A binder at this site on 6,7-dimethyl-8-ribityllumazine synthase from Alphaproteobacteria has to cover a nonpolar patch between a helix and neighboring strands while also accommodating the aspartates and lysines around it. Burying the patch is favorable, but stripping water from charged groups is costly unless they find new partners.

Target sequence: MIKRKVLLVVANYYNDIADDLVSGALKYINSNETIDDTFKIEHSIQKVPGAFEIPFIISSKRNLYDGFIALGCIIKGETYHFEVISNEVTRKLMDLSIDINKPIGFGLLTCHNKKQAKERSDPDKGNKGAEAAIGCFSGLFPKYING

Starting sequence of the 94-residue helical minibinder: SEEDDDVDEEEVEEAEEAGKLLKKAQAKGMKKAINALFDEYLAKLSKKYGKEFSDKEKSRAQGRFLALIFYADDNDKKAFRRSIRKIKRALGVN

Predicted starting complex, target first:
């Protein structure tokens, strides 16, 4: 089988939320380890302190992996810093995916409070970690997953 | 509190070992070994709590078990205790 490598880049500032995002993503990857008996999926995980560090790690490792999954959480504070970070990281991830011609699954939660973050990340509720993994796989295997 | 009745030291040690073995198996792309580690971990919990787990319970626990890789290189017992609580809740045990 042909190997395809995926890197999960996980900002674990909110470690409970990060756990749930990773749990959902890994369950999806483990359930989809082979595609059409042609591709075998391998993954690696790298932690970063926060969402701001995600784009650089993906860029620096662009040639080592076929796809990426960005996981993390930003919760609104009392300053404009929340909106600037969430917008700029999101924009950069979109630009980077196009520039390197490789999918980046988007699992960076931008939430108003921790209750919202828990509901979106929980694998039994919002399961946004799995959604990000699906987004990455849809880019890697558009013929087999999304048609 | 310093006391946590939900997760004992044996459970922490088992999860720590599972995480290390999972990381090695994942680095080598050994899905059969990963599945065997999960089945072995479930069998230990099944014996400890006297409960056979349904397919739905196993499915809910699987991702949380795989996430132990995330802490494999950390010396952070709080992280393992949190992960174990999530696994046990998925399996319906305390």
């Amino acid at each position: 089988m042909i190997k395809r490598k995926v890197l999960l880049v996980v900002a674990n500032y909110y470690n409970d939320i990060a756990d749930d995002l990773v749990s959902g993503a890994l369950k999806y990857i483990n359930s989809n380890e082979t595609i059409d008996d042609t591709f075998k999926i391998e993954h690696s995980i790298q932690k970063v302190p926060g969402a701001f560090e995600i784009p650089f790690i993906i860029s620096s490792k662009r040639n080592l992996y076929d796809g990426f999954i960005a996981l993390g959480c930003i919760i609104k504070g009392e300053t404009y810093h929340f909106e600037v970070i969430s917008n700029e990281v999101t924009r950069k991830l979109m630009d980077l995916s196009i520039d390197i011609n490789k999918p980046i699954g988007f699992g960076l939660l931008t939430c108003h409070n921790k209750k919202q973050a828990k509901e979106r990340s929980d694998p039994d509720k919002g399961n946004k970690g799995a959604e990000a993994a699906i987004g990455c796989f849809s880019g890697l295997f558009p013929k087999y997953i999304n048609g | 509190s310093e006391e946590d009745d939900d997760v004992d030291e044996e459970e922490v040690e088992e999860a720590e070992e599972a995480g290390k073995l999972l990381k090695k198996a994942q680095a080598k792309g050994m899905k059969k070994a990963i599945n065997a580690l999960f089945d072995e971990y479930l069998a230990k919990l099944s014996k400890k709590y006297g409960k056979e787990f349904s397919d739905k319970e196993k499915s809910r626990a699987q991702g949380r078990f795989l996430a132990l890789i995330f802490y494999a290189d950390d010396n952070d017992k709080k992280a393992f205790r949190r992960s174990i609580r999530k696994i046990k809740r998925a399996l319906g045990v305390n």

None of these binders was made or assayed; all structures and binding effects were computed. Each mutant was compared with the parent sequence, meaning the best design up to that point.

## Mutant 1: K31L

The binder with K31L was predicted to underperform the parent sequence by a wide margin. In binder helix 3, Lys31 had hydrogen-bonded to the backbone of target Asn30 and rested against Glu33. Leucine has neither a charge nor a side-chain donor, which may explain why no reliable complex was obtained. Lys31 was kept.

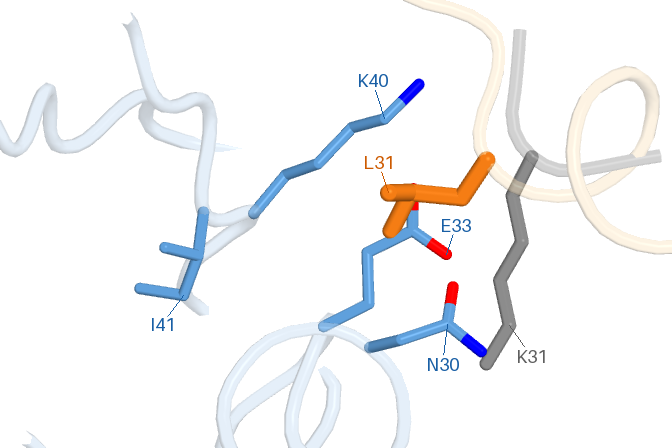
K31L overlaid on the parent pose, with the old side chain in gray, the new one in orange and target Asn30, Glu33, Lys40 and Ile41 in blue. Each close-up shows one of several predicted models, with close polar atoms joined by dashes; the text follows the consensus of the predictions, so the two can differ.

## Mutant 2: A67I

Against the target, the A67I variant was predicted to perform on par with the parent sequence. Ala67, in binder helix 4, had only grazed target Asp19, Val22, Ser23 and Leu26. Isoleucine packed against Asp19 and Val22, but binder Phe70 lost contact with target Asn12, and binder Lys86 lost its salt bridge to Asp19. Gains and losses may have cancelled, and alanine stayed.

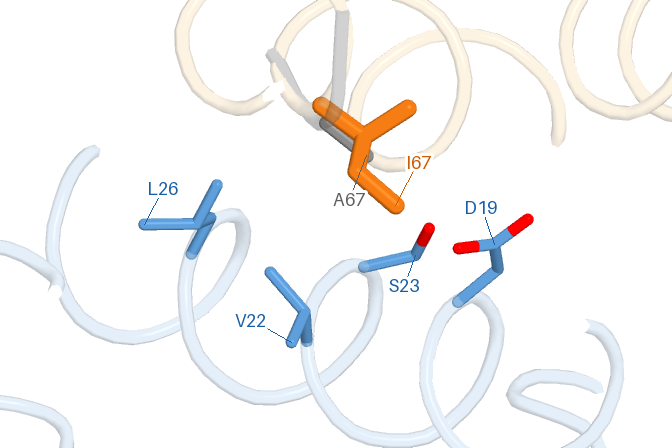
A67I beside target Asp19, Val22, Ser23 and Leu26.

## Mutant 3: F70L

Due to F70L, the modelled interaction was reinforced. Phe70, in binder helix 4, had covered target Val10, Asn12, Val22, Ile45 and Lys47, with a backbone hydrogen bond to Lys47. Leucine lay against target Leu26 instead, while binder Tyr71 took over Val10, Val22 and Ile45. This shared coverage of the nonpolar patch apparently outweighed the loss of hydrogen bonds from binder Gln26 to target His43 and from binder Lys31 to target Asn30. F70L was carried forward.

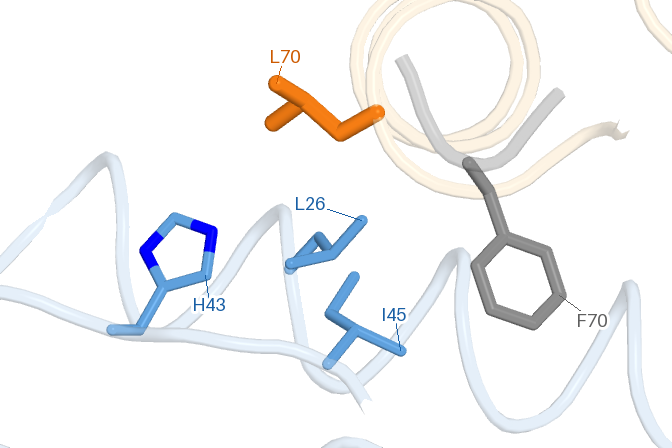
F70L near target Leu26, His43 and Ile45, with the old binder overlaid on the new pose.

## Mutant 4: G63S

Taken alone, the G63S variant was expected to bind far less tightly than the parent sequence. Gly63, in binder helix 4, had lightly touched target Ser23 and Lys27, and the serine mutant could not be placed with confidence. The helices probably approached too closely here to admit even a small side chain. Glycine was retained.

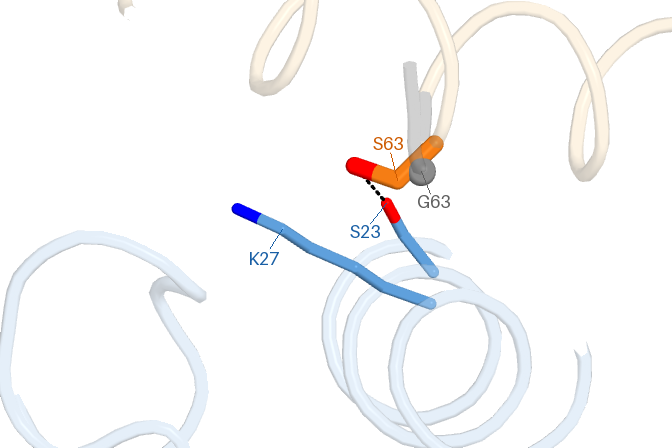
G63S opposite target Ser23 and Lys27.

## Mutant 5: K31I

The computed affinity conferred by K31I trailed far behind that of the parent sequence. Binder Lys31 now only leaned on target Glu33, yet its replacement left no dependable binding mode. Together with K31L, this suggested that a branched nonpolar residue suited this polar edge poorly. The substitution was dropped.

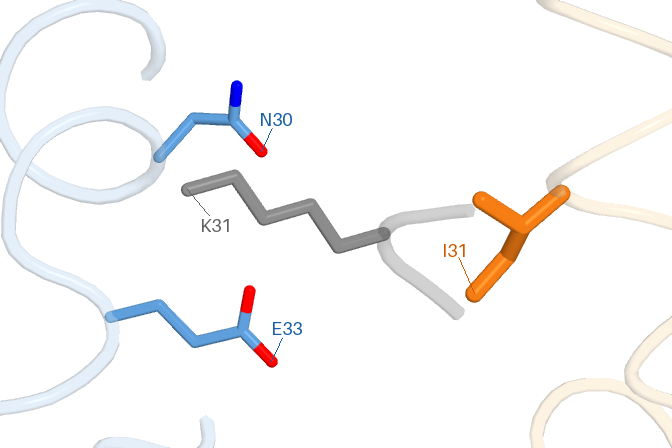
K31I overlaid on the parent pose near target Asn30 and Glu33.

## Mutant 6: Y71F+D73K

The Y71F+D73K variant was predicted to lose much of its affinity for the target. Binder Tyr71 had packed against target Val10, Asp19, Val22, Ile45 and Lys47, its backbone bonded to Lys47, which Asp73 in the following binder loop just brushed. No credible complex remained. Losing the hydroxyl or placing a positive charge near Lys47 could have been responsible, and neither substitution was kept.

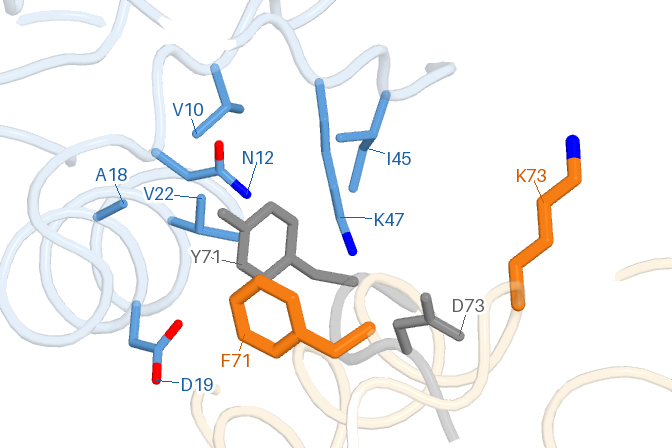
Y71F+D73K overlaid on the parent pose, facing target residues including Val10, Asp19, Val22, Ile45 and Lys47.

## Mutant 7: L66R+R82S

In the prediction, the binder with L66R+R82S greatly underperformed the parent sequence. Binder Leu66 had sat against target Leu26 and Asn30, while Arg82, in binder helix 5, had contacted target Asn15 and Asp16 and formed a salt bridge with Asp19. The mutant had no well-defined placement and was discarded. A charge beside nonpolar Leu26 and the missing salt bridge were both plausible causes.

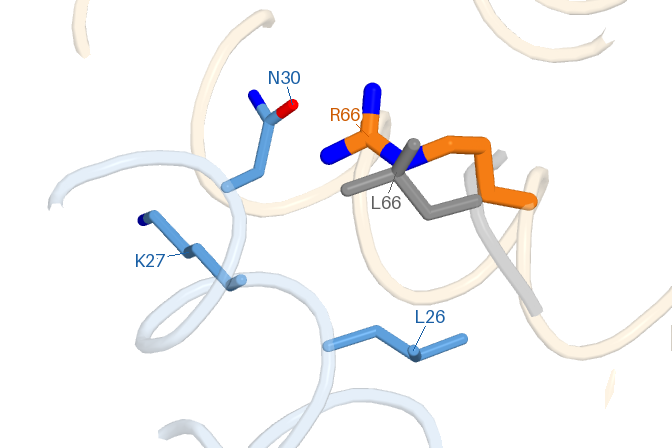
L66R overlaid on the parent pose beside target Leu26, Lys27 and Asn30.

## Mutant 8: L70I

Against the target, the modelled L70I variant performed far worse than the parent sequence. Binder Leu70 had contacted target Leu26, whereas its isomer yielded no trustworthy complex. Shape therefore seemed to matter, since isoleucine branches next to the backbone and has fewer conformations available in a helix. The parent was unchanged.

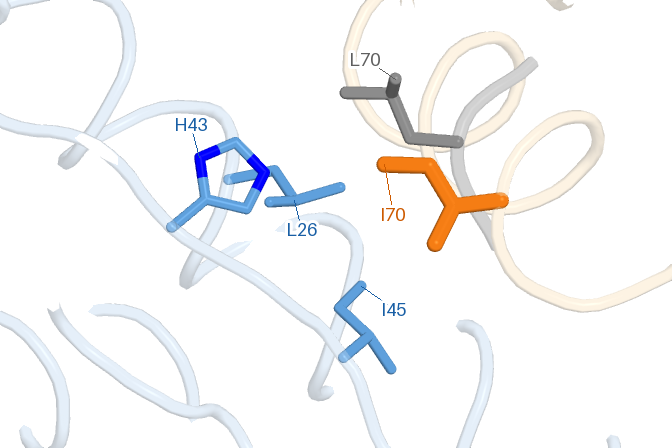
L70I near target Leu26, His43 and Ile45.

## Mutant 9: Q62F+L66Y

Due to Q62F+L66Y, the predicted interaction was severely undermined. In binder helix 4, Phe62 packed against target Asn30, which Gln62 had scarcely reached, and Tyr66 kept target Leu26 but exchanged Asn30 for packing and a hydrogen bond with His43. The binder shifted, bringing its Gln26 onto target Ser44 and its Leu70 to target Val10 and Lys47. However, binder Ser59 lost its hydrogen bonds to target Lys27, and binder Ala67 left target Ser23. The new contacts apparently did not compensate, and the pair was rejected.

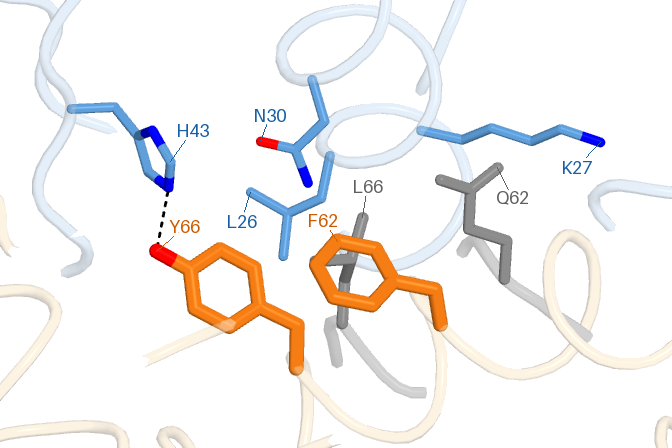
Q62F+L66Y with target Leu26, Lys27, Asn30 and His43.

## Mutant 10: S83L

Taken alone, the S83L variant was expected to bind more tightly than the parent sequence. Ser83, in binder helix 5, had made no consistent contact. Leucine reached target Asp19, although binder Arg82 lost its packing against target Asp16. Added surface burial, and perhaps leucine's preference for helices, could account for the gain. S83L joined F70L in the parent sequence.

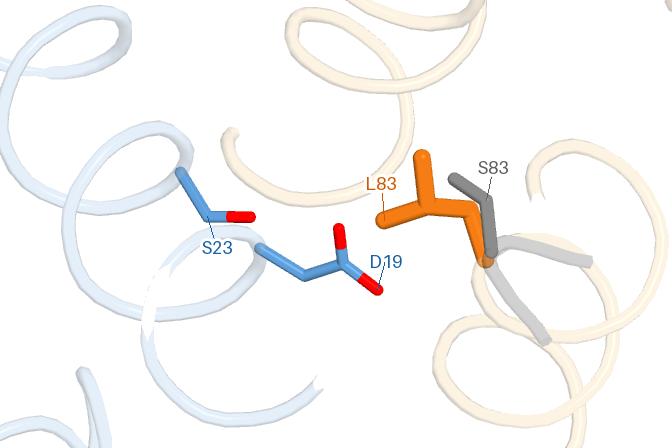
S83L beside target Asp19 and Ser23.

## Mutant 11: R64G

The affinity computed for R64G fell far short of that of the parent sequence. Arg64, in binder helix 4, had formed salt bridges with Asp122 and Asp124 and rested on Pro123, all in a target loop. With glycine, no reliable arrangement emerged, probably because this charge pairing vanished and the helix became more flexible. Arginine was kept.

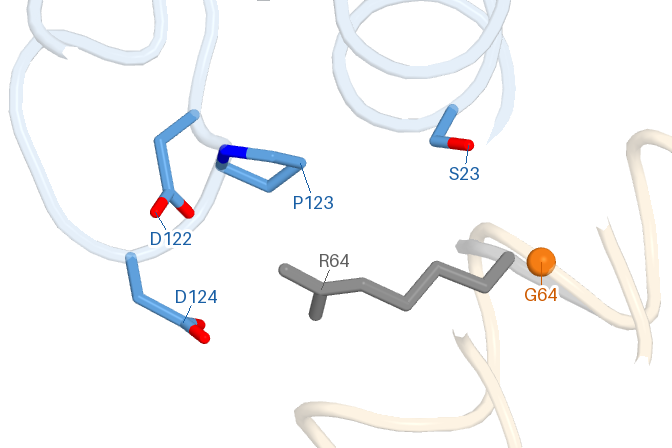
R64G overlaid on the parent pose near target Ser23, Asp122, Pro123 and Asp124.

## Mutant 12: R64H+A67H

The R64H+A67H variant was predicted to suffer a large loss of affinity. Binder Arg64 had engaged the target's acidic loop and binder Ala67 had packed against target Ser23, but the mutant's position was uncertain. Histidine is shorter than arginine and mostly neutral, yet much bulkier than alanine, so either change could have done harm. Neither was adopted.

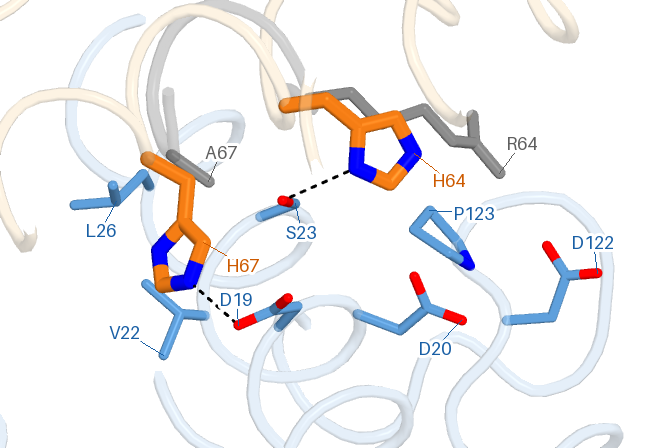
R64H+A67H among target residues including Asp19, Ser23, Leu26, Asp122 and Pro123.

## Mutant 13: R64Q+Y71H

The binder with R64Q+Y71H was computed to underperform the parent sequence substantially. Glutamine could not reproduce the salt bridges of binder Arg64, and histidine offered a smaller, more polar ring where binder Tyr71 had covered target Val10, Val22, Ile45 and Lys47. No convincing complex formed, and the effects could not be separated. Both substitutions were set aside.

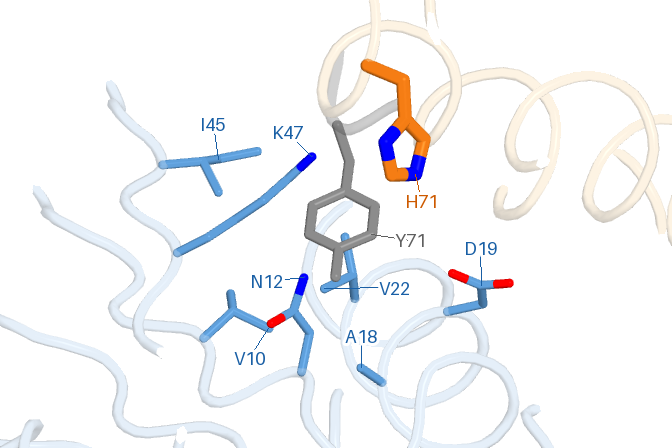
Y71H overlaid on the parent pose, facing target residues including Val10, Val22, Ile45 and Lys47.

## Mutant 14: A67L

Against the target, the A67L variant was predicted to perform much worse than the parent sequence. Binder Ala67 had fitted against target Ser23, and leucine gave no secure placement, possibly through crowding. Size alone was an insufficient explanation, because isoleucine had been tolerated in an earlier parent; side-chain shape or the intervening substitutions may have mattered. Alanine remained.

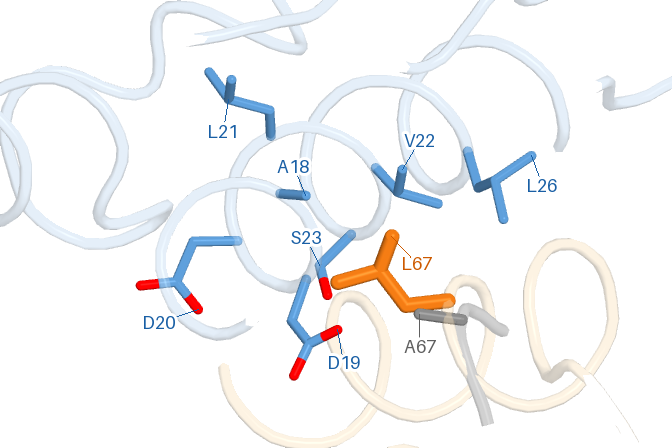
A67L overlaid on the parent pose beside target residues including Asp19, Val22, Ser23 and Leu26.

## Mutant 15: I69S+L70M

Due to I69S+L70M, the modelled interaction was greatly reinforced. Whereas binder Leu70 had contacted target Leu26, Met70 spread over Val10, Asp19, Val22, Ile45 and Lys47, with a backbone hydrogen bond to Lys47. Binder Ile69 had made no lasting contact, and Ser69 merely skimmed target Leu26 and Ile45.

The binder also shifted, so that its Gln26 and Ala27 formed backbone-to-backbone hydrogen bonds with target His43. It gave up contacts from its Lys31 backbone, Ala67 and Tyr71 to target Glu33, Ser23 and Val10, respectively. Flexible, unbranched methionine plausibly conformed well to the patch, but neither substitution was examined alone. Both were carried forward.

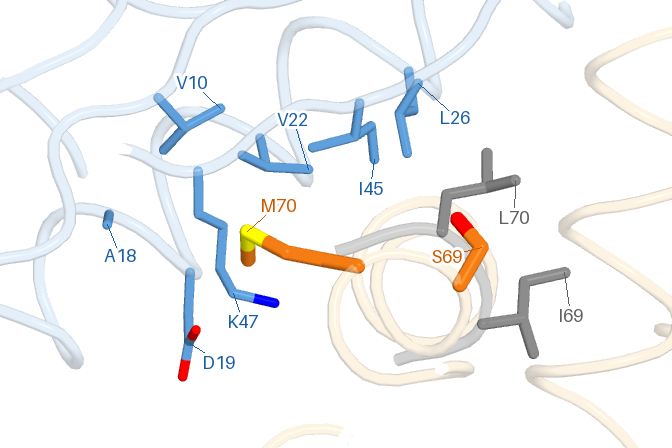
I69S+L70M near target residues including Val10, Val22, Leu26, Ile45 and Lys47, with the old binder overlaid on the new pose.

## Mutant 16: A27H

Taken alone, the A27H variant was expected to bind about as tightly as the parent sequence. His27, in binder helix 2, preserved alanine's backbone pairing with target His43 and added a hydrogen bond to Ser44. That bond may have done little more than replace one to water. A27H was not retained.

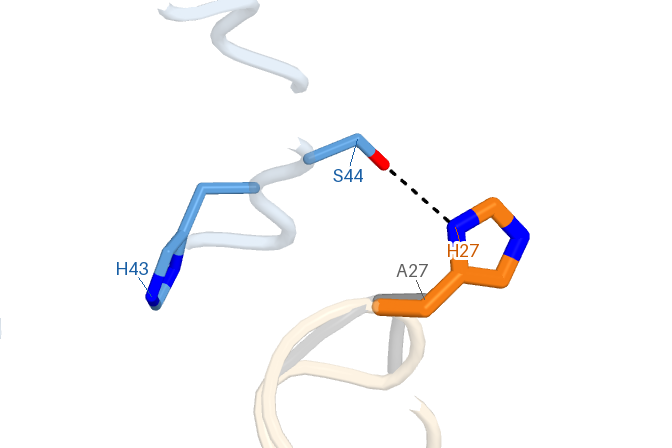
A27H next to target His43 and Ser44.

## Mutant 17: S59D

The predicted affinity conferred by S59D roughly equalled that of the parent sequence. Ser59, in binder helix 4, had hydrogen-bonded to target Lys27 through its backbone and side chain. Aspartate formed a salt bridge instead, and binder Gln62 gained packing and a hydrogen bond with the same lysine. These polar arrangements seemed interchangeable, and serine stayed.

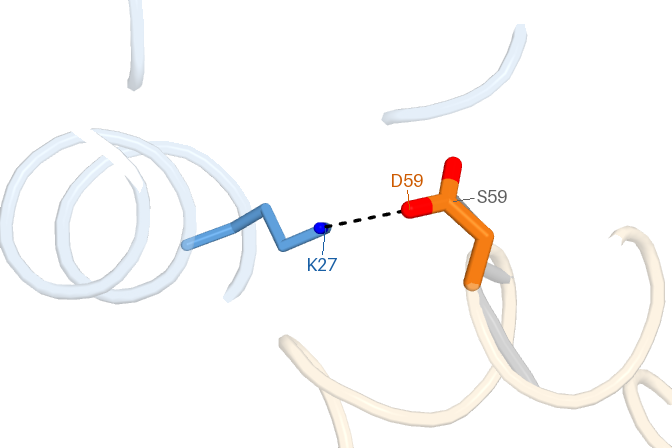
S59D facing target Lys27.

## Final design and site preferences

The best design was mutant 15, which differed from the start by I69S+F70M+S83L and was predicted to bind far better, with a confidently modelled interface.

Final sequence: SEEDDDVDEEEVEEAEEAGKLLKKAQAKGMKKAINALFDEYLAKLSKKYGKEFSDKEKSRAQGRFLALSMYADDNDKKAFRRLIRKIKRALGVN

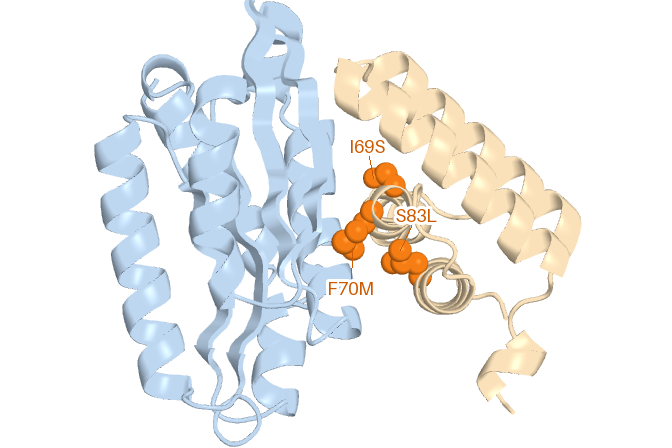
The final complex, with the target in pale blue, the binder in pale orange and the side chains that differ from the start as orange spheres.

The predictions favored a nonpolar center on binder helix 4. Met70, accompanied by Ser69, covered target Val10, Val22 and Ile45, flanked by binder Leu66 on target Leu26 and binder Tyr71 on target Asp19 and Lys47. Glycine at binder position 63 and alanine at 67 suited the close approach to the target helix, and leucine at 83 added packing.

Around this center, the models favored complementary polar groups. Binder Arg64 paired with target Asp122 and Asp124, binder Arg82 and Lys86 with target Asp16, Asp19 and Asp20, binder Lys31 with target Asn30 and Asp36, and binder Asp74 with target Lys47. Binder positions 26 and 27 held target His43 through the backbone, and position 59 accepted serine or aspartate opposite target Lys27.

In the binder, the predictions disfavored branched nonpolar residues at 31, serine at 63, loss of arginine at 64, leucine at 67 and isoleucine at 70. Replacements of Leu66, Tyr71 and Arg82 also appeared best avoided, although they were seen only in paired substitutions.